# Substitutions in a nanobody designed against a Maricaulales DUF2007 domain-containing protein

The target is a DUF2007 domain-containing protein from Maricaulales, possibly a single domain of it.

Target sequence: MKEIIRTNDVVFLSYAEMVLRDAGLHPVIFDNHSSVLDGSVIAIQRRLMVLDEEENEARETVLAIKKEYDTDND

Starting nanobody (VHH): QVKLEESGGGLVQAGRSLRLSCAASEHLKSIALMGWFRQAPGKERESVAVIIMSGGRASYADSVKGRFTISRDNAKKTLYLQMNSLKPEDTAVYYCAARRSSSSSSLSWGQGTQVTVSS

Modelled complex:
Amino acid sequence: MKEIIRTNDVVFLSYAEMVLRDAGLHPVIFDNHSSVLDGSVIAIQRRLMVLDEEENEARETVLAIKKEYDTDND
Amino acid sequence: QVKLEESGGGLVQAGRSLRLSCAASEHLKSIALMGWFRQAPGKERESVAVIIMSGGRASYADSVKGRFTISRDNAKKTLYLQMNSLKPEDTAVYYCAARRSSSSSSLSWGQGTQVTVSS
């Protein structure tokens, strides 16, 4: 499986997961058990994973979501 | 942070409808995404519906598709969740959440409103 998103923004993560499922993909959310990446404590992050063959479509879809909401707020 | 206040919850019989409201402290144009989440006793909080504020495009959890509708009213600074054909499994505390524009990644949560669906 391939990691597409790693974030603590559960609103964005939930939206992306729902859109990917609507497109016929198979997203899976993994919790990251480690809260330490470089010796500092950070918020727990979650990982949106897809099948290896789904990576390119999933990345294009996530980019489109980001462009849609970033463009309208600028 | 955006201040959010949910309302409209209550006790309702299965098959009936409720409309939840979420009042925001600032104009909705400063908010990139809004959504409804729910948490049943002993379960993790789960997503119900999320809407992109700029275009109004929405996505839904499979368990609520065709029954729930998320919408917004910019003039009233309010997000809505119309819940039709309610089932006992929809019983939960419902939370409103907001993510500000792309220049901020901070999340805001309401305090929640209880929805109880009796058979």

None of these binders has been made or assayed, so every structure and binding effect is a computed prediction. Numbering runs sequentially along each chain rather than by an antibody scheme.

The starting binder lies across two target helices. Its L33 (CDR1), F37 and W109 (framework) and L107 (CDR3) cover a nonpolar patch formed by target V10, V11 and F12. In CDR2, V50, I52 and S59 gather around target Y15, while binder A32 and I52 meet target Y69. Binder R99, R57 and K65 form salt bridges with target D9, E68 and D22, respectively.

Variant 1. L33Q replaces the leucine resting on target V11 and F12, and R57T removes a hydrogen bond to target Y15 and the salt bridge to E68. Were the binder to take on both, the predicted result would be a loss of binding. No reliable pose emerges. Putting a polar amide on a nonpolar patch may be costly, but neither substitution is isolated. The starting design is kept.

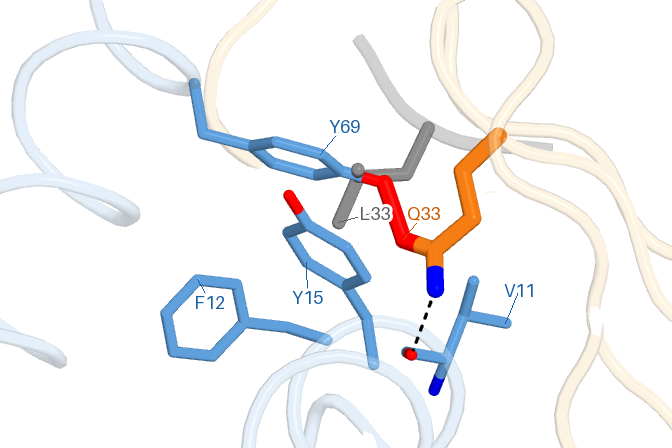
L33Q near target V11, F12, Y15 and Y69, with the old side chain gray, the new one orange and target residues blue. Throughout, dashed lines are the polar contacts of just the one model drawn; only those that persist from model to model count as bonds in the text.

Variant 2. R57K alters the same CDR2 arginine, and R99S removes the CDR3 salt bridge to target D9. Provided both are present, the binder's hold is predicted to tighten. S99 hydrogen-bonds to D9, while K57 only grazes target Y15 and E68. Binder I52 loses contact with target Y69, and L107 with D9. Serine may satisfy the aspartate with less crowding, although the credit belongs to the pair. Both are carried forward.

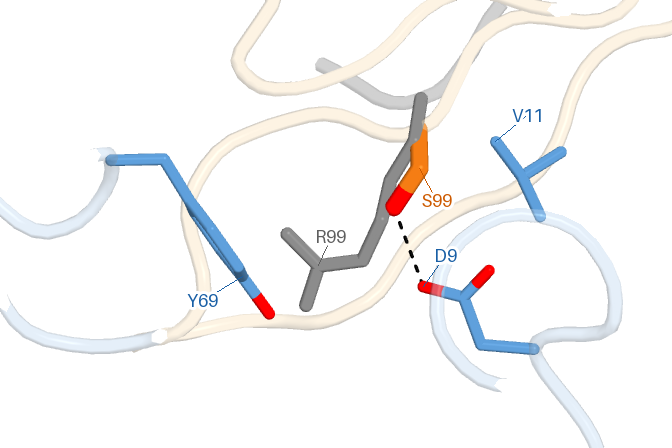
R99S with target D9, V11 and Y69.

Variant 3. In CDR3, S102R replaces a serine that contacts target Y69 and hydrogen-bonds to D70, and L107V shortens a leucine lying on target V11. In this model, the pair appears to leave the binder better at binding. V107 meets both D9 and V11, whereas R102 only brushes D70. A snugger valine fit or attraction to the target's acidic end could contribute. Both join the best design so far.

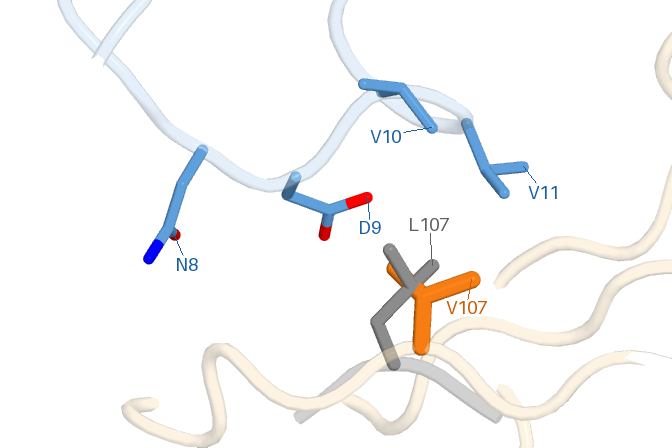
L107V beside target N8, D9, V10 and V11.

Variant 4. S99F replaces the serine that hydrogen-bonds to target D9 and contacts V11, and R102F replaces the arginine near target D70. The predicted binding call is a large loss. The binder adopts a different pose, with F99 on target V28 and F30 and F102 just reaching E17. The added rings may be incompatible with the original seating. Neither is kept.

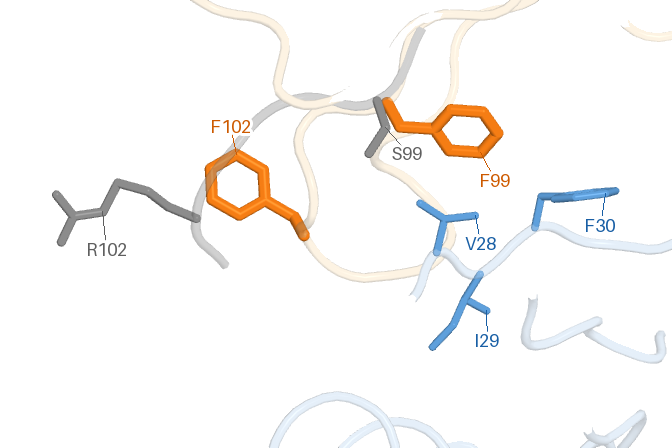
S99F and R102F, with the old binder laid onto the new pose and target V28, I29 and F30 drawn.

Variant 5. L33R replaces the CDR1 leucine, now touching target V11, F12 and Y69, and S54G trims a CDR2 serine at the fringe of target E68 and Y69. When introduced together, they are predicted to impair binding severely. R33 hydrogen-bonds to Y69 and its backbone but leaves F12, and G54 makes no lasting contact. Charge on the nonpolar patch is a plausible cost, as is a floppier CDR2. Both are dropped.

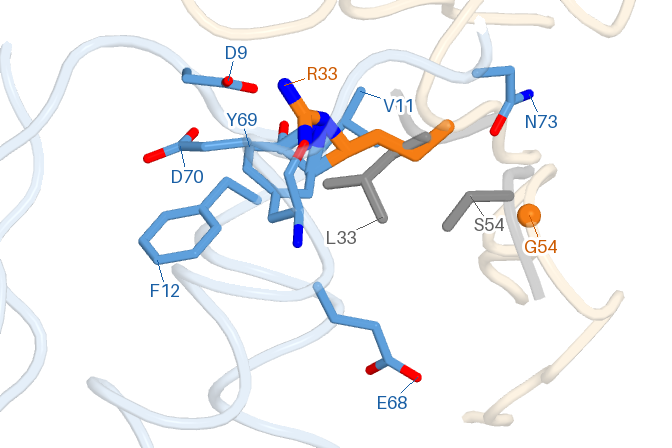
L33R and S54G with target V11, F12, E68 and Y69 among the residues drawn.

Variant 6. V50L enlarges the CDR2 valine against target Y15 and M18, and S99Y replaces the serine bonded to target D9. With these, the modelled complex seems more loosely bound. L50 additionally reaches target S14, and Y99 lies on D9, V11 and F12 without the hydrogen bond. Binder K57 and S59 gain hydrogen bonds, evidently too little to offset what may be crowding at position 99. Neither is kept.

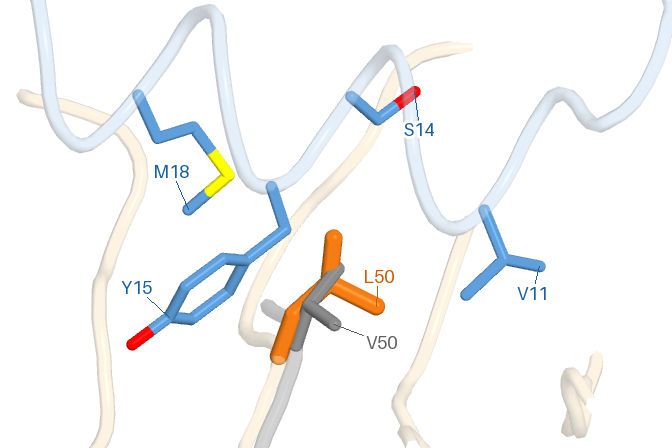
V50L with target V11, S14, Y15 and M18.

Variant 7. In CDR1, A32T enlarges the alanine against target Y69, and G35L adds a side chain where glycine just reaches target V11. Were the binder to take on both, the expected result would be a large loss of binding. The complex has no dependable pose. There may be no room for leucine so near V11, though threonine's part is unresolved. Both are discarded.

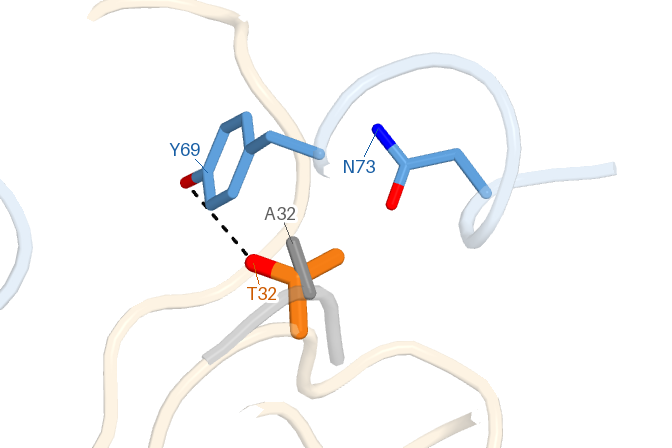
A32T near target Y69 and N73.

Variant 8. S54H replaces the CDR2 serine that skims target E68 and Y69. Provided it is present, the binder's predicted hold stays about the same. H54 rests on target T71, a loop residue probably too peripheral to matter much. Serine is retained.

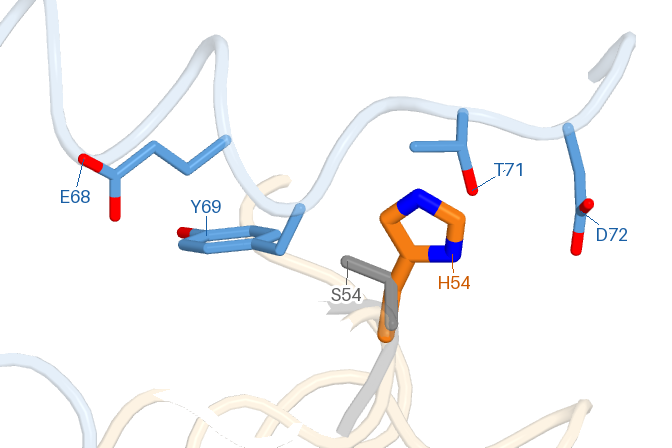
S54H with target E68, Y69, T71 and D72.

Variant 9. S54I puts a branched nonpolar side chain at that same lightly touching position. In this model, it appears to leave the binder no better or worse at binding. I54 makes only glancing contact with target T71. Tolerance of both histidine and isoleucine suggests an exposed site, and serine again stays.

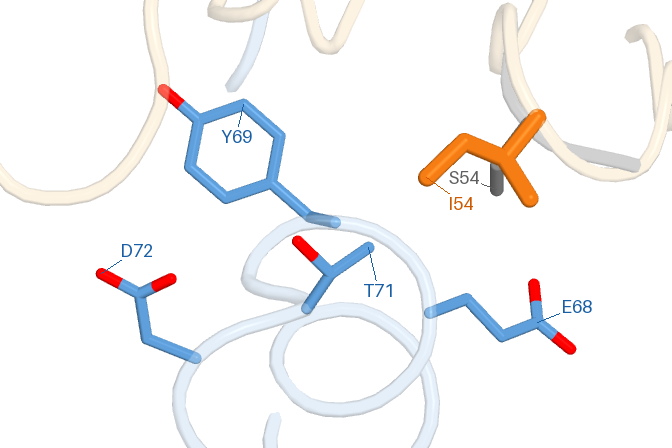
S54I with target E68, Y69, T71 and D72.

Variant 10. S99F, now alone, replaces the serine touching target D9 and V11. The computed binding call is a loss. The pose changes again, placing F99 on target V28 and F30. This substitution is therefore enough to displace the binder, probably because the ring is bulky and cannot hydrogen-bond to D9. The larger loss in variant 4 suggests that R102F added a cost there. S99 stays.

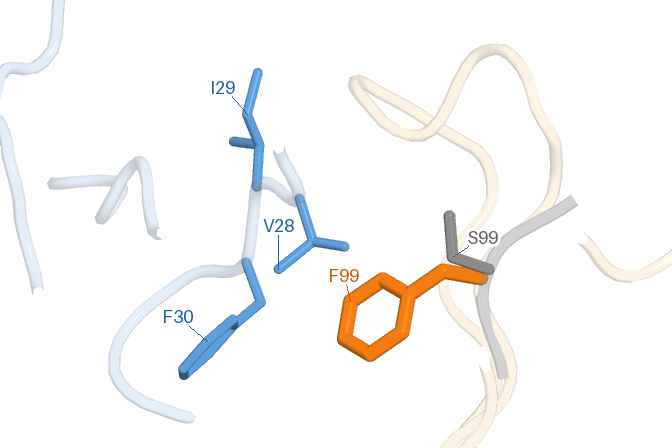
S99F, with the old binder laid onto the new pose and target V28, I29 and F30 drawn.

Variant 11. L33Y replaces the leucine on target V11, F12 and Y69, and S101Y replaces a CDR3 serine that grazes Y69. When introduced into this binder, they are predicted to impair binding greatly. Y33 keeps the leucine's partners and adds target Y15, while Y101 lies on Y69 and N73. These broader contacts do not explain the loss, though two rings may overcrowd Y69. Neither is kept.

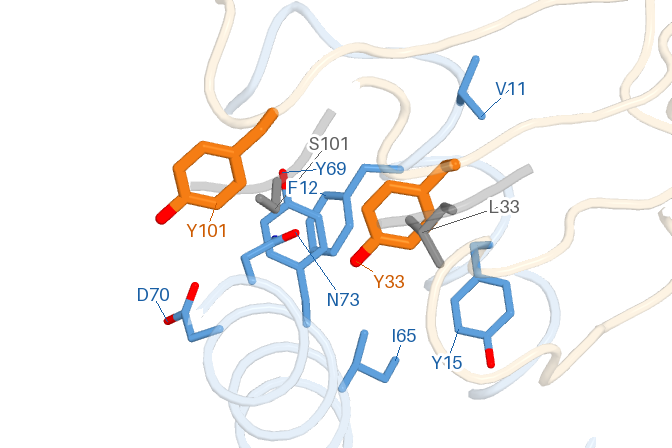
L33Y and S101Y with target V11, F12, Y15, Y69 and N73 among the residues drawn.

Variant 12. A58T alters a CDR2 alanine at the edge of target Y15, and S99T adds a methyl group to the serine touching target D9 and V11. With both, the predicted complex seems more loosely bound. T58 remains marginal, and T99 keeps the D9 hydrogen bond but loses V11. Even slight branching may fit poorly at position 99, although A58T could also be responsible. Both are dropped.

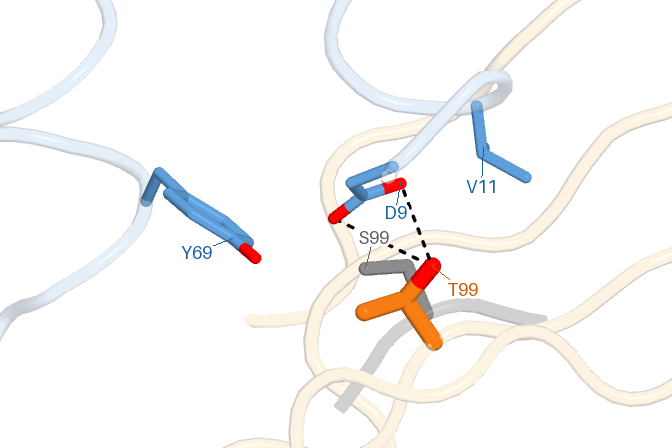
S99T with target D9, V11 and Y69.

Variant 13. R102M replaces the CDR3 arginine that lightly touches target D70. Were the binder to take it on, the predicted result would be essentially no change in binding. M102 lies against target F12, K66 and Y69, with a backbone hydrogen bond to Y69, and binder L33 gains target Y15. The positive charge thus seems dispensable, or the new packing compensates for it. Arginine is retained.

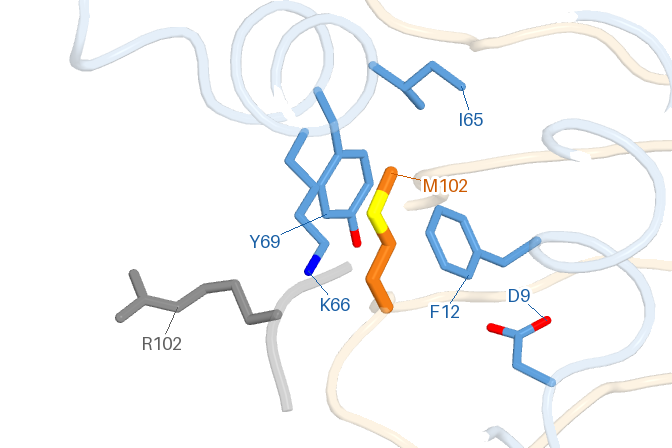
R102M, with the old binder laid onto the new pose and target F12, K66 and Y69 among the residues drawn.

Variant 14. A32V enlarges the alanine on target Y69, and L33R replaces its neighbor on target V11, F12 and Y69. Provided both are present, the binder's hold is expected to loosen. V32 scarcely reaches Y69. R33 forms a salt bridge with target D9 and keeps F12, but gives up V11 and Y69. Every replacement of L33 so far accompanies a predicted loss, which suggests that leucine suits this patch, though none is tested alone. Neither substitution is kept.

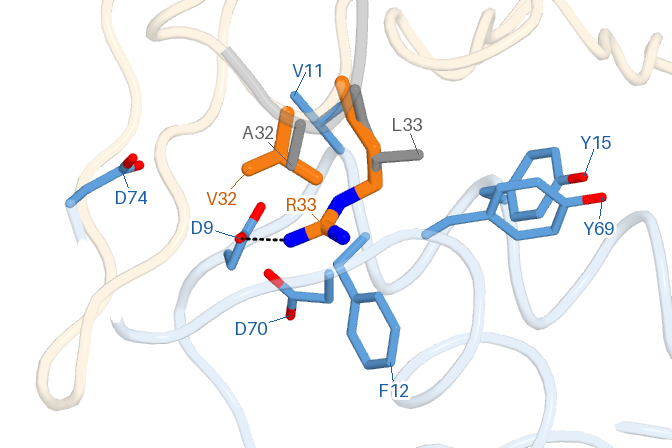
L33R and A32V with target D9, V11, F12 and Y69 among the residues drawn.

Variant 15. I52M replaces the CDR2 isoleucine lying against target Y15, E68 and Y69. In this model, it appears to leave the binder better at binding. M52 has the same partners, but the surroundings adjust. Binder L33 gains target Y15, the K57 backbone hydrogen-bonds to Y15, and S59 hydrogen-bonds to target D22. A like-charge approach between binder D62 and target D22 also disappears. The flexible, unbranched methionine probably settles better between the two tyrosines. It is carried forward.

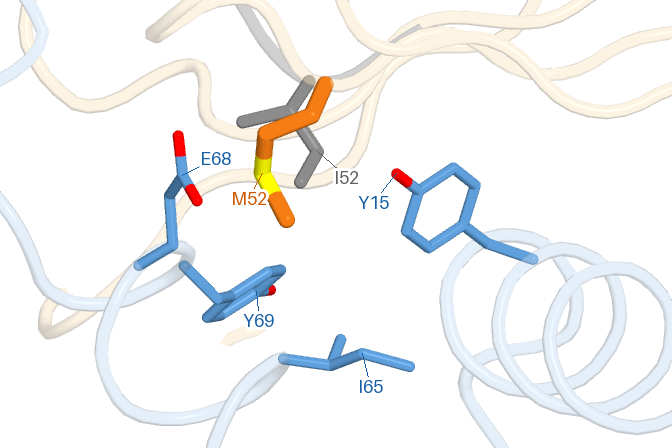
I52M with target Y15, I65, E68 and Y69.

Variant 16. I31L alters a CDR1 residue whose backbone hydrogen-bonds to target N73, and V50F enlarges the valine on target Y15 and M18. The predicted binding call is about no change. L31 keeps the backbone bond, and F50 adds target S14. However, binder K57, S59 and S99 lose hydrogen bonds, and binder D62 again nears target D22. Extra packing may balance these costs. The best design so far is unchanged.

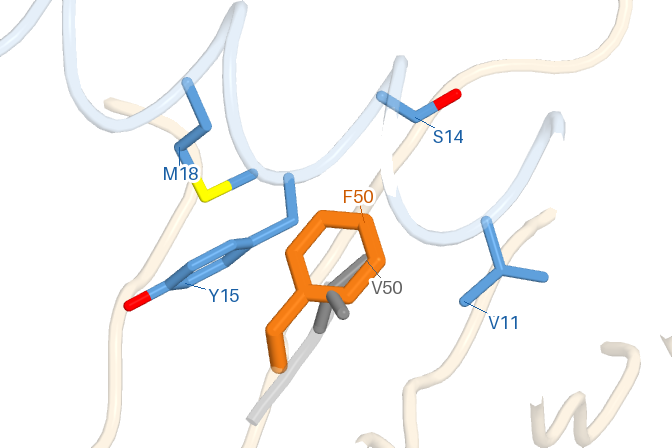
V50F with target V11, S14, Y15 and M18.

Variant 17. K57R restores arginine where the lysine backbone hydrogen-bonds to target Y15. When introduced into this binder, it has no appreciable effect on predicted binding. R57 keeps that bond and recovers the salt bridge to target E68, which may be too exposed to add much. This hints that R99S drove the gain in variant 2, although the background now differs. Lysine stays.

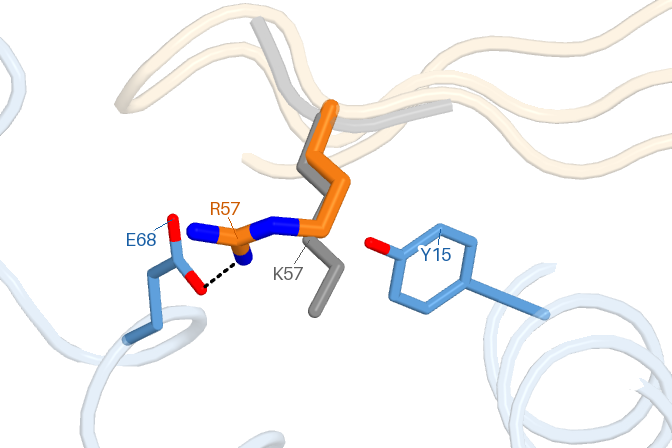
K57R with target Y15 and E68.

Variant 18. A32K lengthens and charges the CDR1 residue against target Y69. With it, the modelled complex seems about as tightly bound. K32 still lies on Y69, presumably through its hydrocarbon stem. Binder I31 and R100 lose backbone hydrogen bonds and S101 gains one, while R102 reaches target F12 but nears the like-charged K66. These shifts may cancel. Alanine is retained.

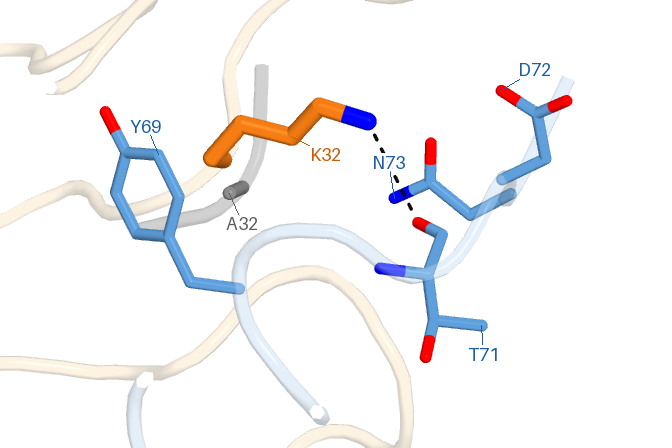
A32K with target Y69, T71, D72 and N73.

Variant 19. M52T shortens the methionine spanning target Y15, E68 and Y69, and V107N makes polar the valine on target D9 and V11. Were the binder to take on both, the predicted result would be a loss of binding. N107 hydrogen-bonds to D9 and the backbone of target V10 and V11, but T52 retains only Y15. Binder K57, S59 and R102 lose hydrogen bonds. Lost packing at position 52 may outweigh the new bonds, though the two effects are not separated. Neither is kept.

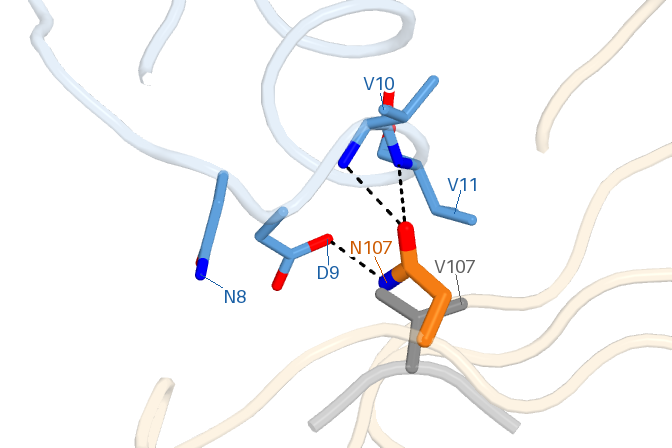
V107N beside target N8, D9, V10 and V11.

The best design overall is variant 15, carrying I52M, R57K, R99S, S102R and L107V. It is predicted to bind far better than the starting design, with a confidently modelled interface.

Final sequence: QVKLEESGGGLVQAGRSLRLSCAASEHLKSIALMGWFRQAPGKERESVAVIMMSGGKASYADSVKGRFTISRDNAKKTLYLQMNSLKPEDTAVYYCAASRSRSSSSVSWGQGTQVTVSS

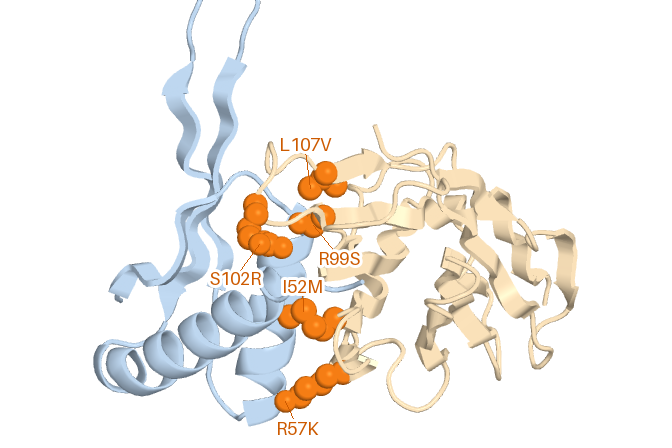
The final complex, with the target pale blue, the binder pale orange and side chains differing from the start as orange spheres.

For this target, the predictions favor nonpolar cover of V10, V11, F12, Y15, M18 and Y69, supplied by binder L33, F37, V50, M52, V107 and W109. Methionine at position 52, between the target's tyrosines, is the one gain shown in isolation. Position 99 appears to need a small hydrogen-bonding side chain for target D9, with serine preferred. Binder S59 and K65 engage target D22, and backbone bonds from I31, K57 and R100 line the rim. Positions 32, 54, 57 and 102 each tolerate some change.

The predictions argue against bulk at position 99 and, on the evidence of paired substitutions only, against polar, charged or aromatic residues at 33, filling in G35, or shortening M52. Added contacts or salt bridges do not by themselves improve predicted binding, and close fit seems to matter more.